# Substitutions in a minibinder directed at the UPF0292 protein LAKADJCE_00316

The target is the UPF0292 protein LAKADJCE_00316 from Methanosarcinales, and the sequence used may represent one domain of it. The site considered lies mainly in the second half of the chain, where helical segments and a connecting loop present a mixture of basic, polar and nonpolar side chains.

Target sequence: MDKEKRLERVKELIKELGVSSLDGAVVVVEGRRDEHTLRKLGITGRIVFATYDPVFSFSEKLSQMNSEIIILTDWDRAGEKLAKKLMQHLLSFGVVPNMRFHRLLSSLVRKDIKDVEGLDSYIGRLQYNIQLSANRQYRKNYTFQ

Starting binder sequence: MKFTKEEIKELIKELREKLGAVDDEYWPDDDLDVLFFEDENGKEVVIAFDKDGRLIGSTKEAAEIAAEVLKKRLK

Computed backbone of the complex, before any changes:
């Protein structure tokens, strides 16, 4: 997948996340820096912070919210383990969390960033690199070499 | 509700065929296998098994297909 398609895909997923948030979905992140980044990206609905201890009680609380639950922990080893633990507990309470954004964003960005906090700067850097490549190709096409 | 490894393989085939899966992925773990699919409307379809093959959670559509796979055992 080239850089332009990857950027487009990431922006589309963030837009879809924003729609789900406006529709009342609760987004679960690890901390305040992740929340800050999502707010900068236009996510306006409820964001809650995952805790490792006690994950069971936190998951039970989530299951009682009567809202779609979107898990968006980081993509490092600890974040993946937390996502799986949250998934396991929520399933035991009869709730299937939405893992789509975690899975799809991981596949697009995990080689370059490991956390949700990094999304905003990643998008900016990807846009800049695309602009640089376009400028180089344009100059080649119009030189007499 | 316990599935053999062969039944889980058949279930994966059925899910791919019936959902027209565009994006499927699996999250293996020592204690948990989770399979993700996307239906024709872009809605997430999920099914999860523990290490013993016990179905521990699923979306409704996946549960229906899983039940059909198990019915073949009863003939």
């Amino acid at each position: 997948m080239d850089k332009e398609k990857r950027l487009e895909r990431v922006k589309e997923l963030i837009k879809e996340l924003g729609v789900s948030s406006l529709d009342g979905a609760v987004v679960v992140v690890e901390g305040r820096r992740d929340e800050h980044t999502l707010r900068k990206l236009g996510i306006t609905g409820r964001i809650v912070f995952a805790t490792y201890d006690p994950v069971f009680s936190f998951s039970e609380k989530l299951s009682q919210m009567n809202s779609e639950i979107i898990i968006l922990t980081d993509w490092d080893r600890a974040g993946e383990k937390l996502a799986k633990k949250l998934m396991q507990h929520l399933l035991s309470f009869g709730v299937v969390p939405n893992m789509r954004f975690h899975r799809l964003l991981s596949s697009l960005v995990r080689k370059d960033i490991k956390d949700v906090e990094g999304l905003d700067s990643y998008i900016g850097r990807l846009q800049y690199n695309i602009q640089l490549s376009a400028n180089r190709q344009y100059r080649k096409n119009y030189t007499f070499q | 509700m316990k599935f053999t490894k062969e039944e889980i393989k058949e279930l994966i085939k059925e899910l791919r065929e019936k959902l027209g899966a565009v994006d499927d992925e699996y999250w293996p773990d020592d204690d948990l296998d989770v399979l993700f699919f996307e239906d024709e409307n872009g809605k997430e379809v999920v099914i999860a098994f523990d290490k013993d093959g016990r179905l521990i959670g699923s979306t409704k559509e996946a549960a229906e297909i899983a039940a059909e796979v198990l019915k073949k055992r009863l003939k």

All structures and binding outcomes described here are computational estimates, and none has been measured. The binder has 75 residues, with four strands and two helices. Its starting version is the initial lead and has no reliably predicted position on the target. Each mutant is built on the current lead and compared with it.

## The binder's sheet

Mutant 1 combines L32->Y and E38->Q in strand 2 with I56->A in strand 4. No contacts can be assigned to the original residues because the starting pose is uncertain. The mutant is a poorer predicted binder. Its placement is also unresolved, so contacts offer no explanation.

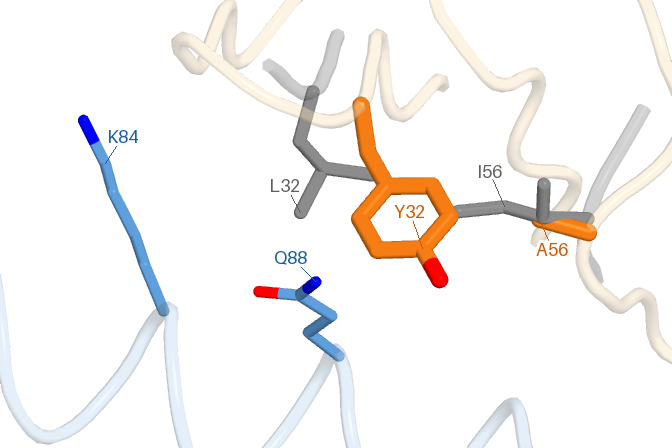
L32->Y and I56->A are shown with target K84 and Q88, with old side chains in gray, new ones in orange and target residues in blue. In every panel, a dashed line is a polar contact in that particular model; the description keeps to bonds found in a majority of the models.

Mutant 2 carries E25->H and D29->E in strand 1 together with I56->Y, again at positions without assignable contacts. The modelled interface deteriorates. No dependable pose emerges, and the effects of the three substitutions cannot be separated.

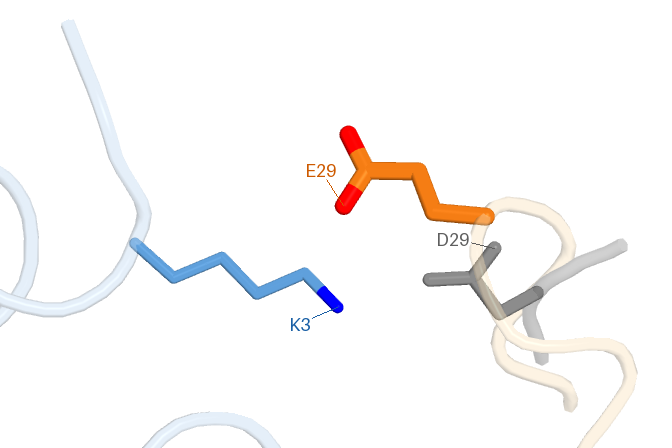
D29->E is shown with target K3, with the old binder laid onto the new pose.

Mutant 3 introduces F36->M and E38->T in strand 2 and E44->K in strand 3, none of which has a defined partner beforehand. It too is a poorer predicted binder than the starting design. It removes two acids and an aromatic ring, but its position is too uncertain to show which change matters.

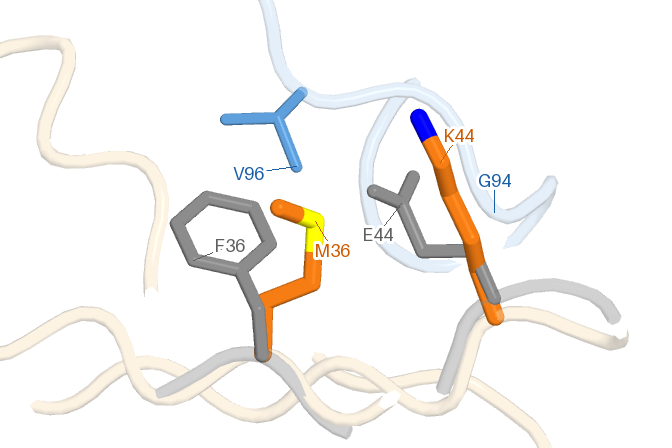
E44->K and F36->M are shown with target G94 and V96, with the old binder laid onto the new pose.

Mutant 4 joins the loop substitution D31->N to L32->F and E38->D in strand 2, where the old contacts are likewise undefined. The modelled interface improves, and this mutant becomes the current lead. A pose is now resolved: binder F32 rests against target M87 and Q88, N31 grazes target Q88, and D38 forms a salt bridge with target R103. An aromatic contact at one end of the strand and an ion pair at the other may together fix the sheet in place, although no one substitution can be credited.

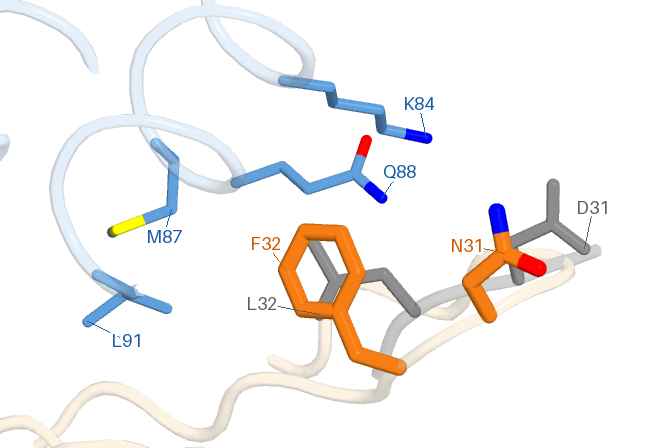
L32->F and D31->N are shown with target K84, M87, Q88 and L91.

## Contacts along target K84 to R103

Mutant 5 makes the single substitution E44->V in strand 3. The glutamate lies against target M99 and R100, hydrogen-bonds to the backbone of both, and pairs with target R103. The modelled interface deteriorates sharply, and the pose becomes uncertain. Valine can neither accept side-chain hydrogen bonds nor balance an arginine's charge, so the loss of this polar anchor is the likely cause.

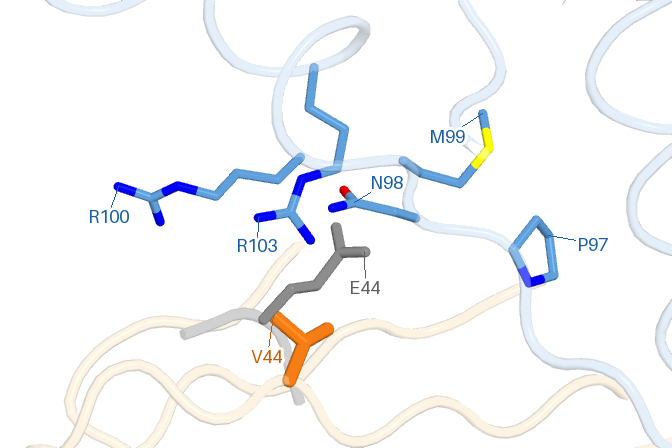
E44->V is shown with target P97, N98, M99, R100 and R103.

In mutant 6, F32->Q replaces the strand 2 ring that contacts target M87 and Q88. The result is a much poorer predicted binder with no dependable placement. Glutamine is flexible and polar, and probably cannot reproduce the broad nonpolar surface that phenylalanine offers the methionine.

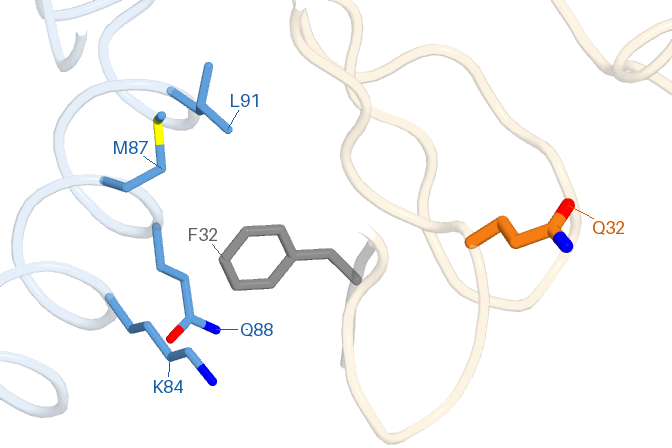
F32->Q is shown with target K84, M87, Q88 and L91, with the mutant laid onto the earlier design's pose.

Mutant 7 combines E25->Y and W27->R in strand 1 with S58->F in a loop. Binder E25 lies against target R103 and forms a salt bridge with it, W27 covers target A83, K84 and M99, and S58 just reaches target V96. The modelled interface deteriorates greatly, leaving no defined pose. Removing an acid and placing an arginine near basic target residues may be electrostatically unfavorable, though the lost indole or the added bulk at position 58 could also contribute.

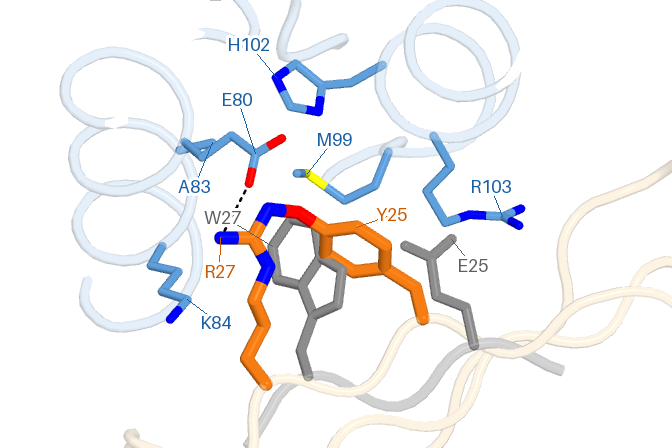
W27->R and E25->Y are shown with target E80, A83, K84, M99, H102 and R103.

## The sheet near target L91 and V96

Mutant 8 carries only I56->H, at a strand 4 position in marginal contact with target L91. It is a much better predicted binder and becomes the current lead. H56 now sits against target L91. Elsewhere, binder N31 makes fuller contact with target Q88, F32 extends to target K84, and D38 gains a salt bridge with target R100. Binder W27 leaves target A83, and P28 loses a backbone hydrogen bond to target K84. The flat imidazole may fit the leucine better than branched isoleucine does, letting the whole sheet settle differently. Alanine and tyrosine appear here only alongside other substitutions in the starting design, so they are not direct comparisons.

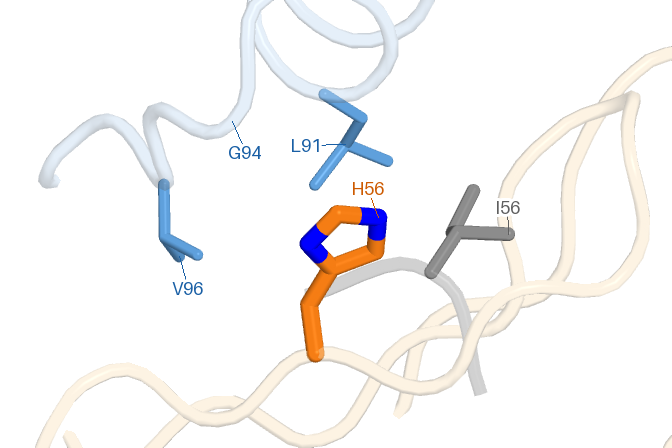
I56->H is shown with target L91, G94 and V96, with the old binder laid onto the new pose.

Mutant 9 shortens a strand 3 side chain by V46->A. The valine makes a nonpolar contact with target V96. The modelled interface deteriorates markedly, and the binder can no longer be placed reliably. Alanine presumably leaves a gap against the target loop, although weaker support for the strand itself is also possible.

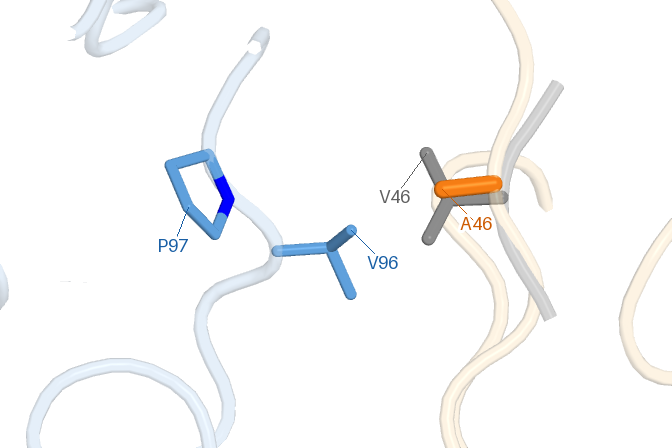
V46->A is shown with target V96 and P97, with the mutant laid onto the earlier design's pose.

Mutant 10 combines E44->P and V46->I in strand 3 with the loop substitution K51->R. Binder E44 contacts target N98, M99 and R100 and retains its backbone hydrogen bonds and R103 salt bridge. V46 meets target V96, and K51 brushes target Q88. This is a far poorer predicted binder, with an unresolved pose. Proline removes the carboxylate and tends to disrupt strands, which could suffice to explain the result. Tolerance for the other two substitutions remains unknown.

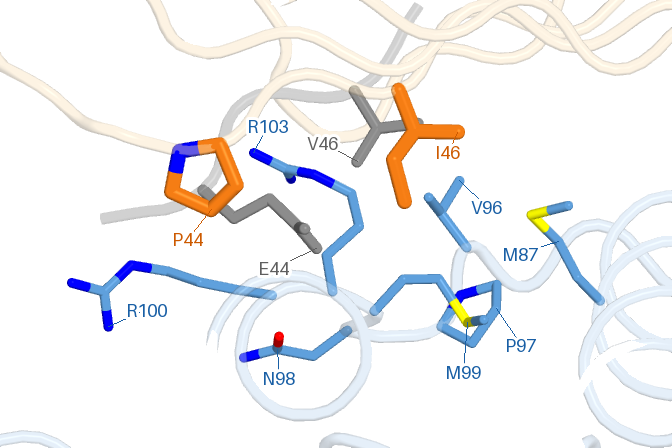
E44->P and V46->I are shown with target M87, V96, P97, N98, M99, R100 and R103.

## Strand 1 and the periphery

Mutant 11 introduces K18->R in helix 1, A21->M in a loop and D29->E in strand 1. The first two positions have no persistent target contact, while D29 only grazes target K84. The modelled interface improves, making this the current lead. Binder E29 lies along target K84 and forms a salt bridge with it, and S58 makes closer contact with target V96. R18 and M21 stay out of the interface. The extra methylene plausibly brings the acid within reach of the lysine, but its contribution is not isolated. The same substitution is present in mutant 2, with different companions and no defined pose, so any benefit probably depends on context.

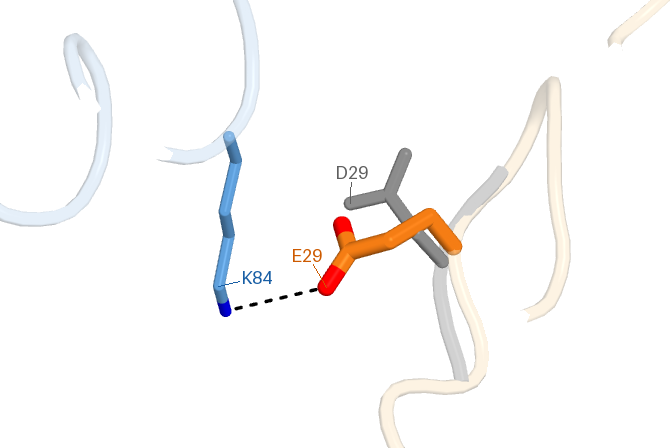
D29->E is shown with target K84.

Mutant 12 has the single substitution I8->L in helix 1, at a residue that makes no lasting contact with the target. It is a poorer predicted binder. Leucine makes no such contact either, so the interface contacts do not explain the difference; an effect on the binder's internal packing is conceivable.

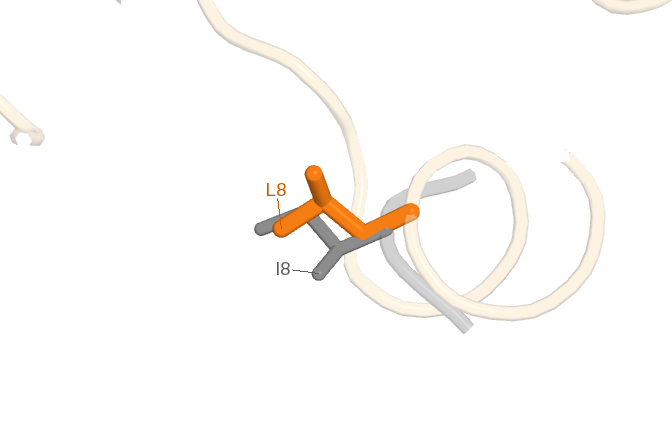
I8->L is shown, with no target residue close enough to be drawn.

Mutant 13 combines I8->L with E25->D in strand 1 and G57->F in strand 4. I8 is outside the interface, E25 lies against and pairs with target R103, and G57 lightly contacts target V96. The modelled interface deteriorates severely, and the pose is no longer defined. The loss exceeds that from I8->L alone, suggesting a further cost from the shorter acid, from a large ring in place of glycine, or from both.

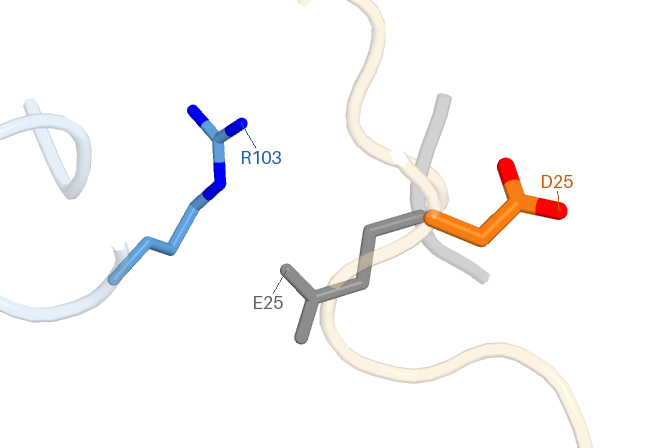
E25->D is shown with target R103.

Mutant 14 carries D30->P in a loop, L35->V in strand 2 and A63->K in helix 2. None of the original residues engages the target consistently. The mutant is a better predicted binder and becomes the current lead. The new residues also stay clear of the target, so contacts do not account for the gain. Proline may stiffen the loop leading to binder N31 and F32, and valine generally suits strands, but both explanations are conjectural.

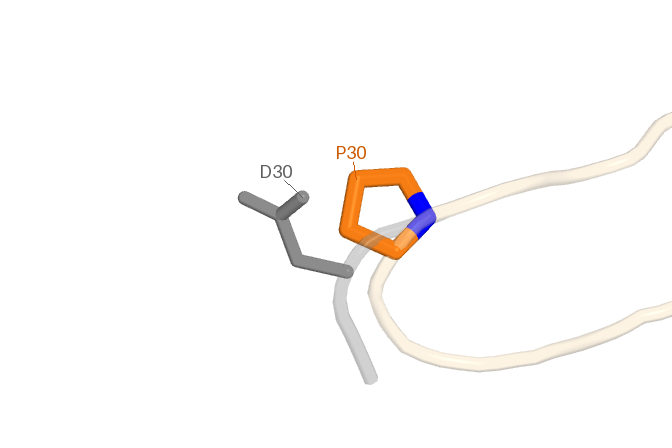
D30->P is shown, with no target residue close enough to be drawn.

## Binder residues facing target R103 and K84

Mutant 15 places E25->D alongside R16->K in helix 1 and A62->I in helix 2. Of the old residues, only E25 has a steady partner, target R103, which it engages through both its side-chain body and its charge. A much poorer predicted binder results, without a reliable pose. Reduced reach toward the arginine is a candidate cause, though the helix substitutions could disturb the fold.

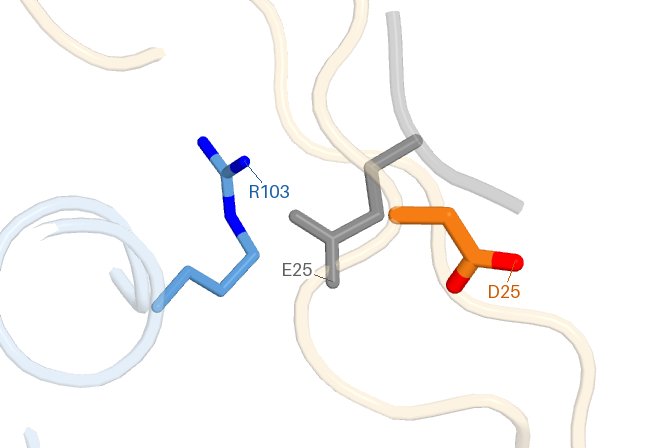
E25->D is shown with target R103, with the mutant laid onto the earlier design's pose.

Mutant 16 combines the loop reversion N31->D with E44->W and V46->T in strand 3. Binder N31 contacts target Q88, E44 engages target N98 to R100 and R103, and V46 meets target V96. The modelled interface deteriorates substantially, and placement becomes uncertain. Tryptophan cannot replace the carboxylate's interactions, and threonine puts a hydroxyl into a nonpolar contact. Either could be costly, and the effect of restoring D31 is not separable.

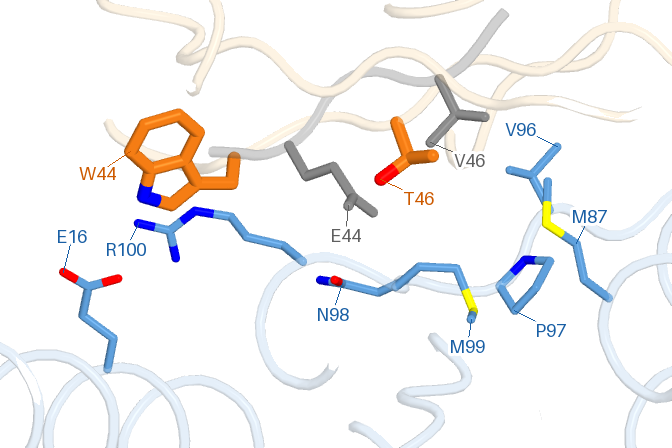
E44->W and V46->T are shown with target E16, M87, V96, P97, N98, M99 and R100.

Mutant 17 carries F3->I in a loop and D24->A and E25->D in strand 1. F3 and D24 have no stable target contacts, whereas E25 lies along target R103 and pairs with it. This is a far poorer predicted binder. D25 keeps the salt bridge but no longer lies against the arginine, and binder W27 also loses contact with it. Charge alone therefore seems insufficient at position 25. Every mutant containing D25 fares much worse, although each also carries other substitutions.

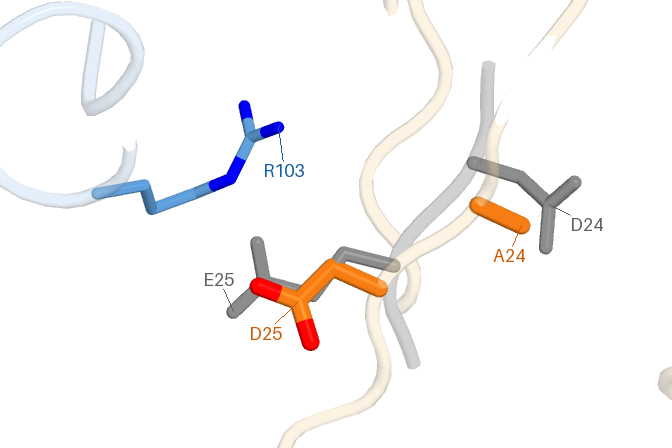
E25->D and D24->A are shown with target R103.

Mutant 18 introduces E25->L and E29->W in strand 1 and F32->V in strand 2. The glutamates contact and form salt bridges with target R103 and K84, respectively, while F32 spans target K84, M87, Q88 and L91. The modelled interface deteriorates sharply. W29 still lies against target K84 but cannot form an ion pair, and L25 and V32 have no steady partners. Binder W27 loses target R103, and N31 loses target Q88. Binder D33 gains a salt bridge to target K84 and a hydrogen bond to Q88, and binder D50 meets target S92. These new contacts apparently cannot compensate for the missing acids and phenylalanine.

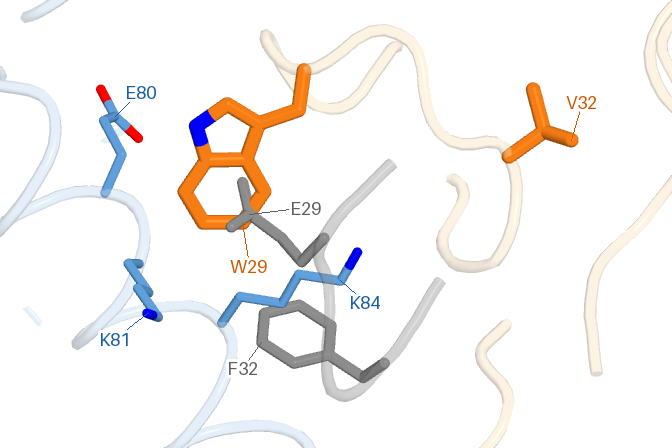
E29->W and F32->V are shown with target E80, K81 and K84, with the old binder laid onto the new pose.

Mutant 19 combines F32->S and D38->E in strand 2 with E44->W in strand 3. Binder F32 covers target K84, M87, Q88 and L91, D38 pairs with target R100 and R103, and E44 holds target N98 to R100 and R103. It is a much poorer predicted binder with no settled pose. Single substitutions at positions 32 and 44 are each very costly, so those losses probably dominate, and little can be inferred about lengthening D38.

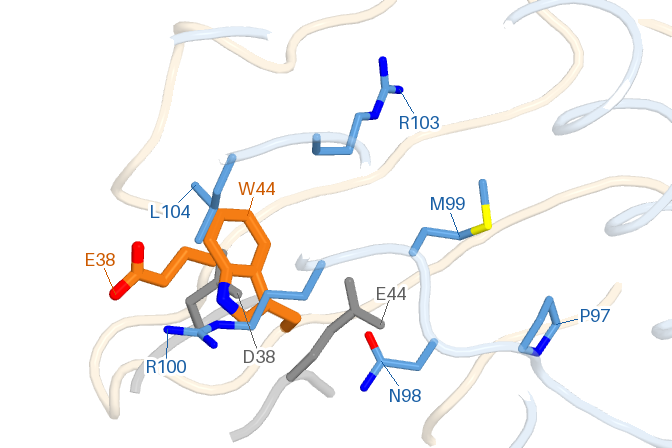
E44->W and D38->E are shown with target P97, N98, M99, R100, R103 and L104.

## The complete interface

The best design overall is mutant 14, which accumulates the substitutions of mutants 4, 8, 11 and 14. It is a far better predicted binder than the starting design, and its interface is modelled with confidence.

Final binder sequence: MKFTKEEIKELIKELRERLGMVDDEYWPEPNFDVVFFDDENGKEVVIAFDKDGRLHGSTKEAKEIAAEVLKKRLK

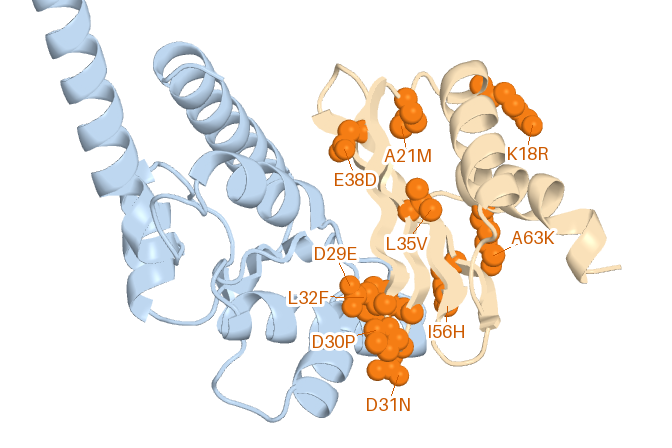
The whole final complex is shown with the target in pale blue, the binder in pale orange and side chains that differ from the start as orange spheres.

The predictions favor a sheet that combines well-placed acids with close nonpolar packing. Binder E44 supplies a carboxylate for the backbone of target M99 and R100 and for the charge of R103. Binder E25 also pairs with target R103, D38 with target R100 and R103, and E29 with target K84. Glutamate's reach appears useful at positions 25 and 29, although that evidence comes from combined substitutions.

For packing, the predictions favor phenylalanine at binder position 32 against target K84, M87, Q88 and L91, histidine at 56 against target L91, and valine at 46 against target V96. Single substitutions support these three choices and E44 most directly. Binder W27 and F36 add aromatic contacts with target M99 and R103, while V34 meets target M87 and A48 meets target L91, but none of these is tested alone.

The predictions disfavor removing the acid at binder position 44, shortening or neutralizing E25, putting small or polar residues at 32, and trimming V46. Adding positive charge opposite the target's basic residues, or bulk at binder positions 57 and 58, is also suspect, on weaker evidence. Even conservative substitutions away from the target warrant checking, since they too can shift predicted binding.